# Mutating a minibinder against a putative restriction endonuclease domain

The target was a putative restriction endonuclease domain-containing protein from Acidobacteriota.

Target sequence: MSTATRVPVEVYLRSSYEPDAEYVDGEIEERAVGEVDHAAWQAAIQRWFFAHDREWNIAVLPELRVQVSPTRFRIPDVTVLDIDRPAEQVITHPPIAVFEVLSPEDTVLKIRRKLADYAKMGIPQIWVIDPEDGASLRYLDGELLRQEVFDEAARGISFRIEEIGKLVRR

Starting binder: KGLFSGLPPKEREKEIDEAYYEEYYDYMKQKKKIRKKLDKKNISEEEVKEIFKEMDELYKKFKKKVAKILD

Predicted starting complex, target first:
């Protein structure tokens, strides 16, 4: 195990990576380059939340750096934020929701580690979309379960994930 | 108000789809170009701040364009 490749947090935060990269306890983890289906679903999720942003009092952004713990930074495919959130370049307060769209290079282990990081940060809505068939799963209490309805009652947000699927263009 | 609000429903939907995806992918491409400016050797703290401000301004323009498209 080499410590010579460990990257300080401040170096990561001031650096550009191509492809964009996550930071896990001193190591740079490159994100997989998305395929057509992945990109189409990511864009559709972004579009759906944009269409409702005033109604739901939110902001929605693709591929933001989120500091999920002191030494871990993740980049959700789509992040949904409270419009009244503190201004910050790297998100350190829990988003309302994060969406991960599966890509061919994702492994179950890598995905579950990322979802656990989101849960530990306190993100209430953690979702995984399979772009091949539009299957949607919610991560809650360590379980990844098929779920078709996004429901955040405290904010008045309720919709079926299939409504996003209707916006997907290939 | 919206860019396509005067079109019949099917035509409007098609125009919105095309315009939105064009703007979305252009935003992603331009953000990537701006981020690459961080690759400068001996980049200063002030230069880093300006790059992030440029990305924030890019996002604000993207959001305004999408609002007109979706309206």
């Amino acid at each position: 195990m080499s410590t010579a490749t460990r990257v300080p947090v401040e170096v990561y935060l001031r650096s550009s990576y191509e492809p964009d990269a996550e930071y896990v306890d001193g190591e740079i983890e490159e994100r997989a380059v998305g395929e057509v289906d992945h990109a189409a679903w990511q864009a559709a999720i972004q579009r759906w939340f944009f269409a409702h942003d005033r109604e739901w009092n939110i902001a929605v952004l693709p591929e933001l750096r989120v500091q999920v713990s002191p030494t871990r930074f993740r980049i959700p495919d789509v992040t949904v934020l409270d419009i009244d959130r503190p201004a910050e370049q790297v998100i350190t307060h829990p988003p309302i929701a994060v969406f991960e769209v599966l890509s061919p290079e994702d492994t179950v282990l890598k995905i579950r580690r990322k979802l656990a990081d989101y849960a530990k940060m306190g993100i209430p809505q953690i979702w995984v979309i399979d772009p091949e068939d539009g299957a949607s799963l919610r991560y809650l209490d360590g379980e990844l379960l098929r779920q078709e309805v996004f429901d955040e009652a405290a904010r008045g947000i309720s919709f079926r994930i299939e409504e996003i699927g209707k916006l997907v263009r290939r | 108000k919206g860019l396509f609000s005067g079109l019949p429903p099917k035509e409007r939907e098609k125009e919105i789809d095309e315009a939105y995806y064009e703007e979305y992918y252009d935003y992603m491409k331009q953000k990537k170009k701006i981020r690459k400016k961080l690759d400068k050797k001996n980049i200063s703290e002030e230069e880093v701040k300006e790059i992030f401000k440029e990305m924030d301004e890019l996002y604000k323009k993207f959001k305004k364009k999408v609002a007109k498209i979706l309206d």

All structures and binding outcomes here come from computed predictions, and none was measured.

## K36→A + A67→D

Predicted affinity class for K36→A + A67→D: improved over the starting binder. In the binder's second helix, A67 had made no lasting contact, whereas D67 formed a salt bridge with target R54, despite lying near the like-charged target D53. Binder position 36 only grazed target S16 with either side chain, and the backbone of binder I43 gained a hydrogen bond to target R14. The new charge pair was a plausible cause, although it was not tested alone. This variant became the template, the best design so far and the basis for further mutation.

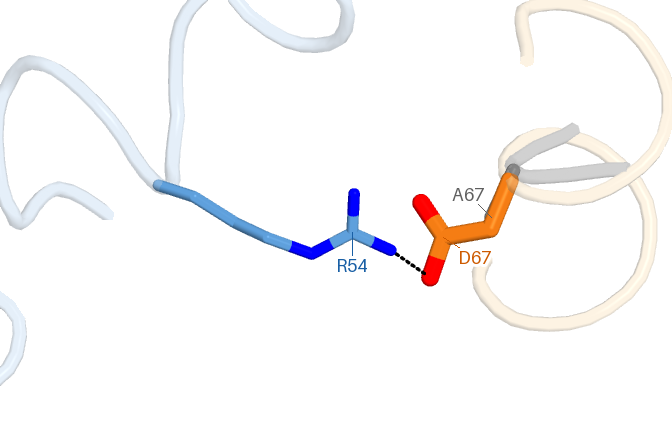
A67→D beside target R54, with the old side chain in gray, the new one in orange and the target in blue. Here and below, any dashes link polar atoms that lie close in one sampled model; the text goes by what most predictions agree on, which may be fewer bonds.

## K33→E + F52→H + Y59→F

Binding-wise, the K33→E + F52→H + Y59→F variant was predicted to be essentially unchanged. In the second helix, F59 lacked the hydroxyl for tyrosine's hydrogen bond to the backbone of target V60, but its ring still lay against target F50 and L61. H52 rested on target Q89, where F52 had brushed target L13, and binder position 33 stayed clear of the target. The template was kept.

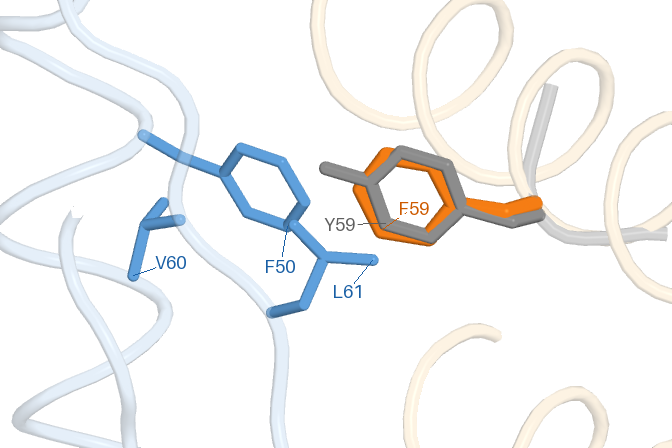
Y59→F with target F50, V60 and L61.

## I16→V + D39→N + E45→D

Affinity annotation (I16→V + D39→N + E45→D): a predicted improvement over the template. Late in the first helix, D39 had only skimmed target S16; N39 settled against it and hydrogen-bonded to its backbone. Unlike aspartate, asparagine can donate such a bond. In the second helix, the shorter D45 turned a marginal contact with target R14 into a salt bridge, while V16, like I16, hardly reached target R47. Either new polar contact may have helped, and all three mutations entered the template.

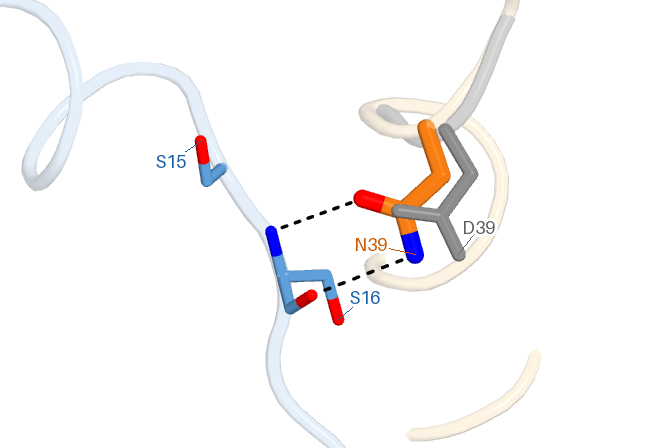
D39→N with target S15 and S16.

## V16→L + Y24→L + Y25→F

Predicted affinity class for V16→L + Y24→L + Y25→F: severely compromised. From the first helix, Y24 had hydrogen-bonded to target Q42 and nestled against target A43, Q46 and P62. Leucine, shorter and without a hydroxyl, retained only A43. F25 lost a faint contact with target A39, A40 and A43, and binder position 16 remained peripheral.

Further along, binder K31 lost its hydrogen bond to the backbone of target P62, and binder R35 traded its salt bridge with target D20 for a backbone bond to target S15. Removing Y24 was the likeliest cause, though not an isolated one. The variant was discarded.

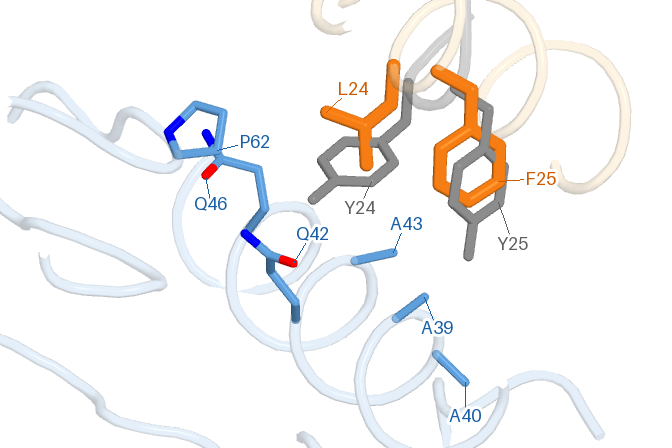
Y24→L and Y25→F with target A39, A40, Q42, A43, Q46 and P62.

## N39→E + D45→E + K63→R

Binding-wise, the N39→E + D45→E + K63→R variant was predicted to be greatly impaired. E39 still touched target S16 but could not donate the hydrogen bond, and E45 gave up the salt bridge with target R14. Binder L38 also came away from target S15 and S16. R63 preserved lysine's contacts with target F50 and D53 and added a bond to the F50 backbone. The pattern suggested that the binder's hold around target R14 to S16 mattered, and the template stood.

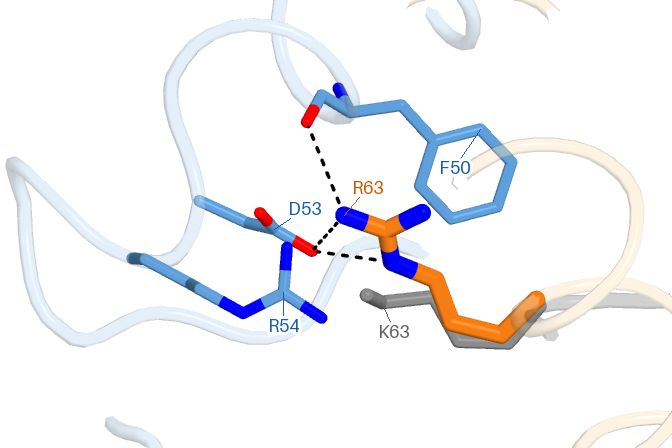
K63→R with target F50, D53 and R54.

## E50→A + F52→H + Y59→F

Affinity annotation (E50→A + F52→H + Y59→F): no real departure from the template predicted. Binder position 50 did not engage the target, and H52 leaned on target Q89, which F52 had merely brushed. F59 again kept the nonpolar contacts with target F50 and L61 without the hydrogen bond. None of these mutations was adopted.

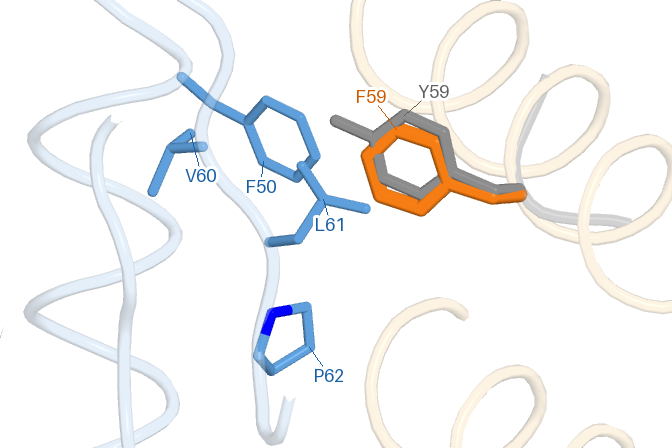
Y59→F with target F50, V60, L61 and P62.

## K40→N + Y59→F

Predicted affinity class for K40→N + Y59→F: severely compromised. Binder position 40, in the loop between the helices, had no stable contact as lysine or asparagine. F59 lost only the bond to target V60, a loss that earlier variants had tolerated. The contacts did not explain the decline, and the template was retained.

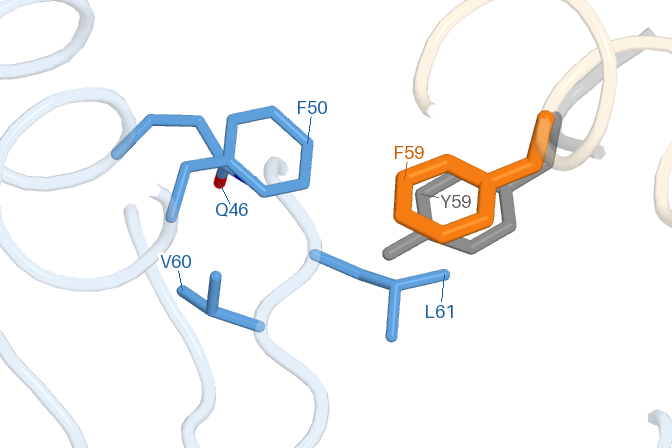
Y59→F with target Q46, F50, V60 and L61.

## E15→M + F52→H

Binding-wise, the E15→M + F52→H variant was modelled as about equal to the template. Position 15, in the binder's first helix, stayed out of the interface. H52 once more met target Q89, and binder K31 gained a hydrogen bond to the backbone of target E63. These additions brought no evident benefit and were not carried forward.

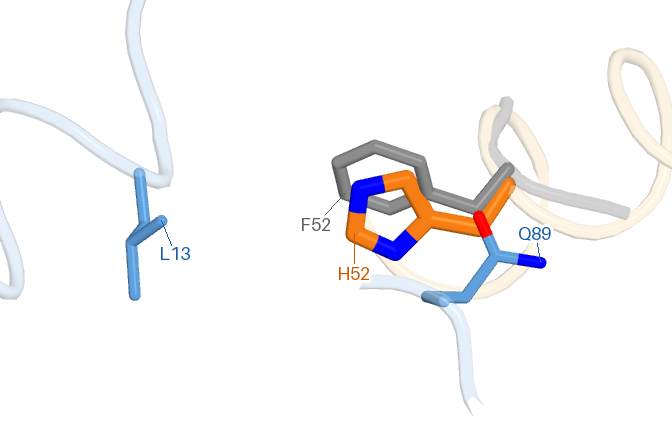
F52→H with target L13 and Q89.

## D56→F + Y59→F + K61→S

Affinity annotation (D56→F + Y59→F + K61→S): computed to be level with the template. In the second helix, D56 had grazed target Q89, but the larger F56 found no partner. Binder position 61 made no contact either way, and F59 behaved as before. Binder Y25 gained contact with target A39, while binder D17 lost its salt bridge with target R169. The template stayed.

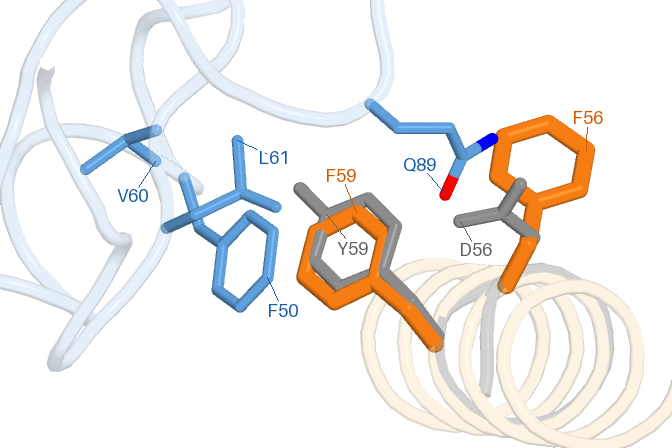
Y59→F and D56→F with target F50, V60, L61 and Q89.

## Y21→H + K32→L

Predicted affinity class for Y21→H + K32→L: severely compromised. No reliable bound pose emerged, so only the old contacts could be read. In the first helix, Y21 had fitted against target A43 and R169 and hydrogen-bonded to the backbone of target L167, while K32 had formed a salt bridge with target E18. Histidine has less reach than tyrosine, and leucine has no charge, so either mutation could have been responsible. The variant was dropped.

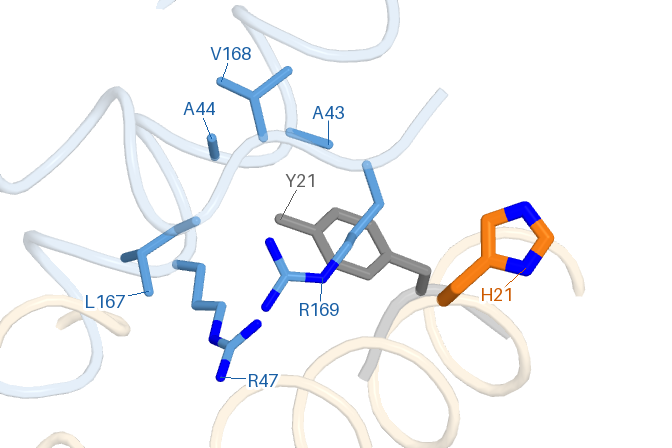
Y21→H, laid onto the template's pose, with target A43, A44, R47, L167, V168 and R169.

## L38→F + V66→A

Binding-wise, the L38→F + V66→A variant was predicted to be impaired. F38 touched target R14, S15 and S16, just as leucine had, and A66 still met target F50. Binder I43 and V48 gained contact with target R14, but binder L70 lost target A51. The smaller alanine may have covered F50 less well, or the bulkier ring may have shifted the fit; the two effects could not be separated. The template was kept.

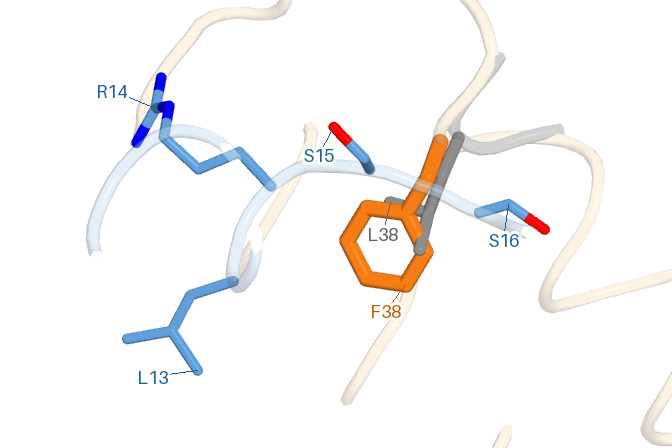
L38→F with target L13, R14, S15 and S16.

## K29→R + K40→N

Affinity annotation (K29→R + K40→N): no appreciable change from the template expected. Neither binder position engaged the target before or after mutation. Because K40→N was tolerated here, it seemed unlikely to account by itself for the earlier decline alongside Y59→F. Neither mutation was retained.

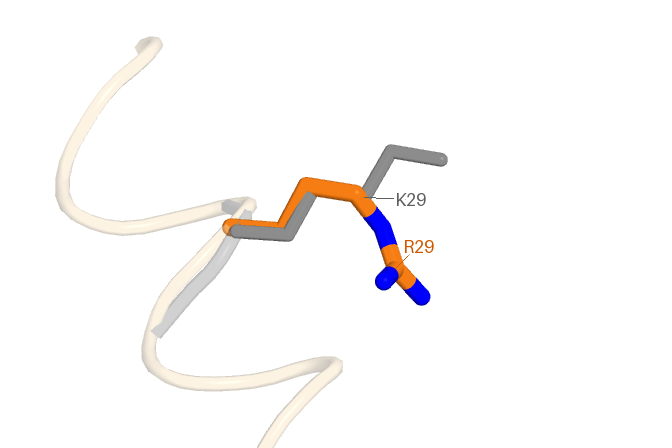
K29→R, with no target residue near enough to be drawn.

## D26→N + M55→A + Y59→F

Predicted affinity class for D26→N + M55→A + Y59→F: essentially unaltered. Binder positions 26 and 55, one in each helix, lay outside the interface. F59 held target F50 and L61 without the bond to V60, and binder R35 lost its salt bridge with target D20. Both polar contacts appeared dispensable in this setting, and the template remained.

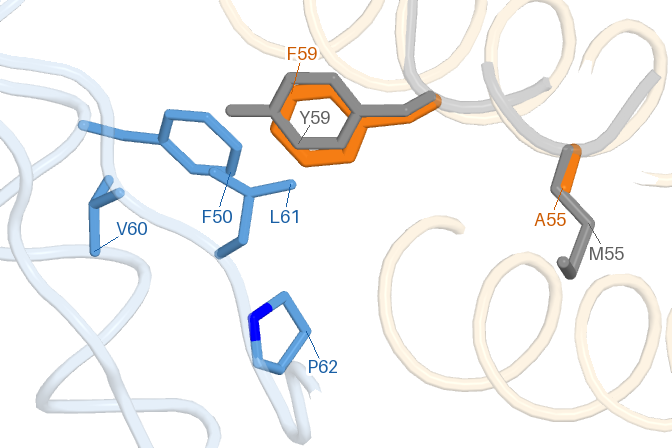
Y59→F and M55→A with target F50, V60, L61 and P62.

## Y25→L + D56→E

Binding-wise, the Y25→L + D56→E variant was predicted to be about unchanged. L25 lost tyrosine's glancing contact with target A39, A40 and A43, and E56 no longer brushed target Q89. Binder L70 gained contact with target R47, while binder D17 let go of target R169 and binder Y21 lost its hydrogen bond to target L167. The tolerance at position 25 strengthened the inference that Y24 had been the costly loss earlier. The template was not replaced.

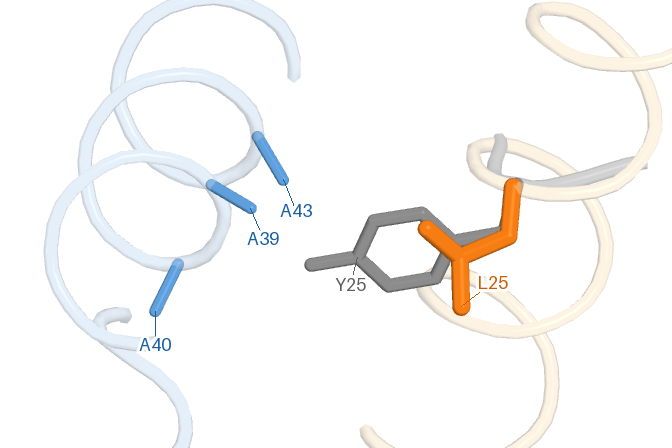
Y25→L with target A39, A40 and A43.

## Y21→W + L70→A + D71→I

Affinity annotation (Y21→W + L70→A + D71→I): a steep predicted decline from the template. The complex could not be modelled with confidence. Tryptophan may have been too bulky for the place Y21 occupied against target A43 and R169. At the binder's C-terminus, however, the variant also removed the leucine that covered target F50 and A51 and the aspartate that paired with target R54. No single mutation could be blamed, and all were discarded.

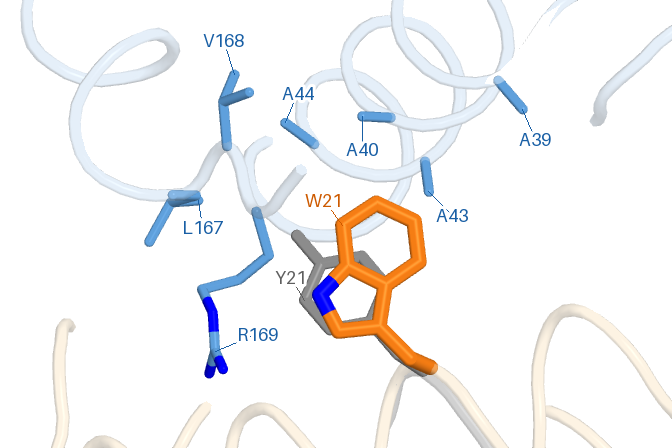
Y21→W with target A39, A40, A43, A44, L167, V168 and R169.

## Y21→L + Y59→F

Predicted affinity class for Y21→L + Y59→F: severely compromised. Again there was no dependable pose. Y59→F had usually, though not always, been tolerated, so suspicion fell mainly on the loss of Y21. With histidine, tryptophan and leucine all appearing in much weaker predicted binders, the size and shape of tyrosine probably suited this site. Its hydrogen bond seemed less decisive, having vanished without penalty in the Y25→L + D56→E variant. The template was kept.

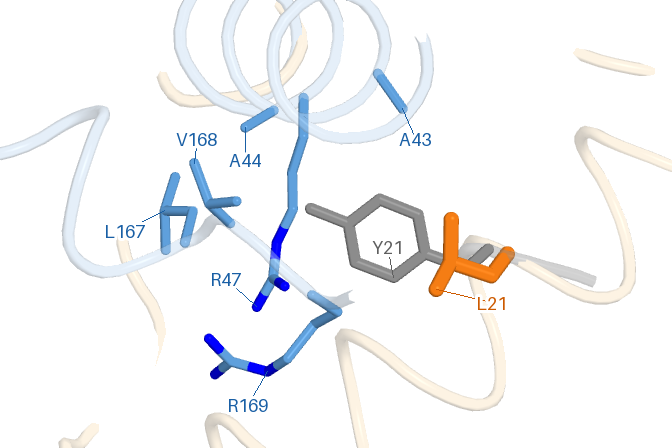
Y21→L, laid onto the template's pose, with target A43, A44, R47, L167, V168 and R169.

## What the predictions favored

The best design carried I16→V + K36→A + D39→N + E45→D + A67→D. It had a confidently modelled interface and was predicted to bind better than the starting binder.

Final binder: KGLFSGLPPKEREKEVDEAYYEEYYDYMKQKKKIRAKLNKKNISDEEVKEIFKEMDELYKKFKKKVDKILD

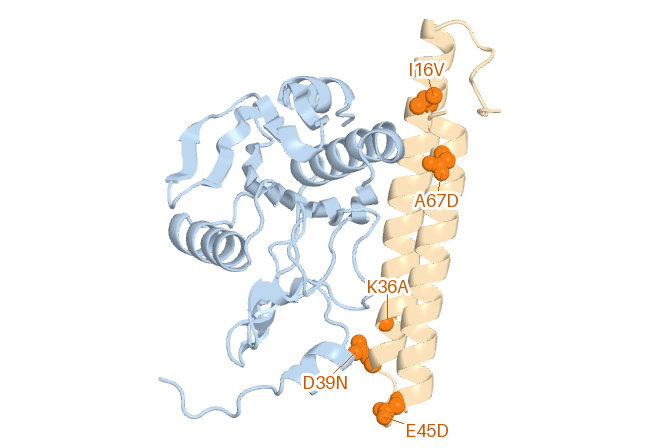
The whole final complex, with the target in pale blue, the binder in pale orange and the side chains that differ from the start as orange spheres.

The predictions favored tyrosines at binder positions 21 and 24, flanking target A43 and reaching toward target R169 and Q42, respectively. Binder Y20, never mutated, lay against target A43, R47 and F50. Around that F50, the second helix supplied a nonpolar surface from Y59, F62, V66 and L70, with phenylalanine usually acceptable at 59.

At the edges, the favored binder residues were short and polar: N39 as a donor to the backbone of target S16, D45 opposite target R14, and D67 and D71 opposite target R54. Mutations at binder positions 15, 25, 26, 29, 33, 50, 52, 55, 56 and 61 were tolerated without clear gain.

The predictions argued against replacing Y21 or Y24, and against the combinations that put glutamate at 39 and 45, phenylalanine at 38 with alanine at 66, or asparagine at 40 with phenylalanine at 59. Because every variant carried several mutations, these residue preferences remained inferences.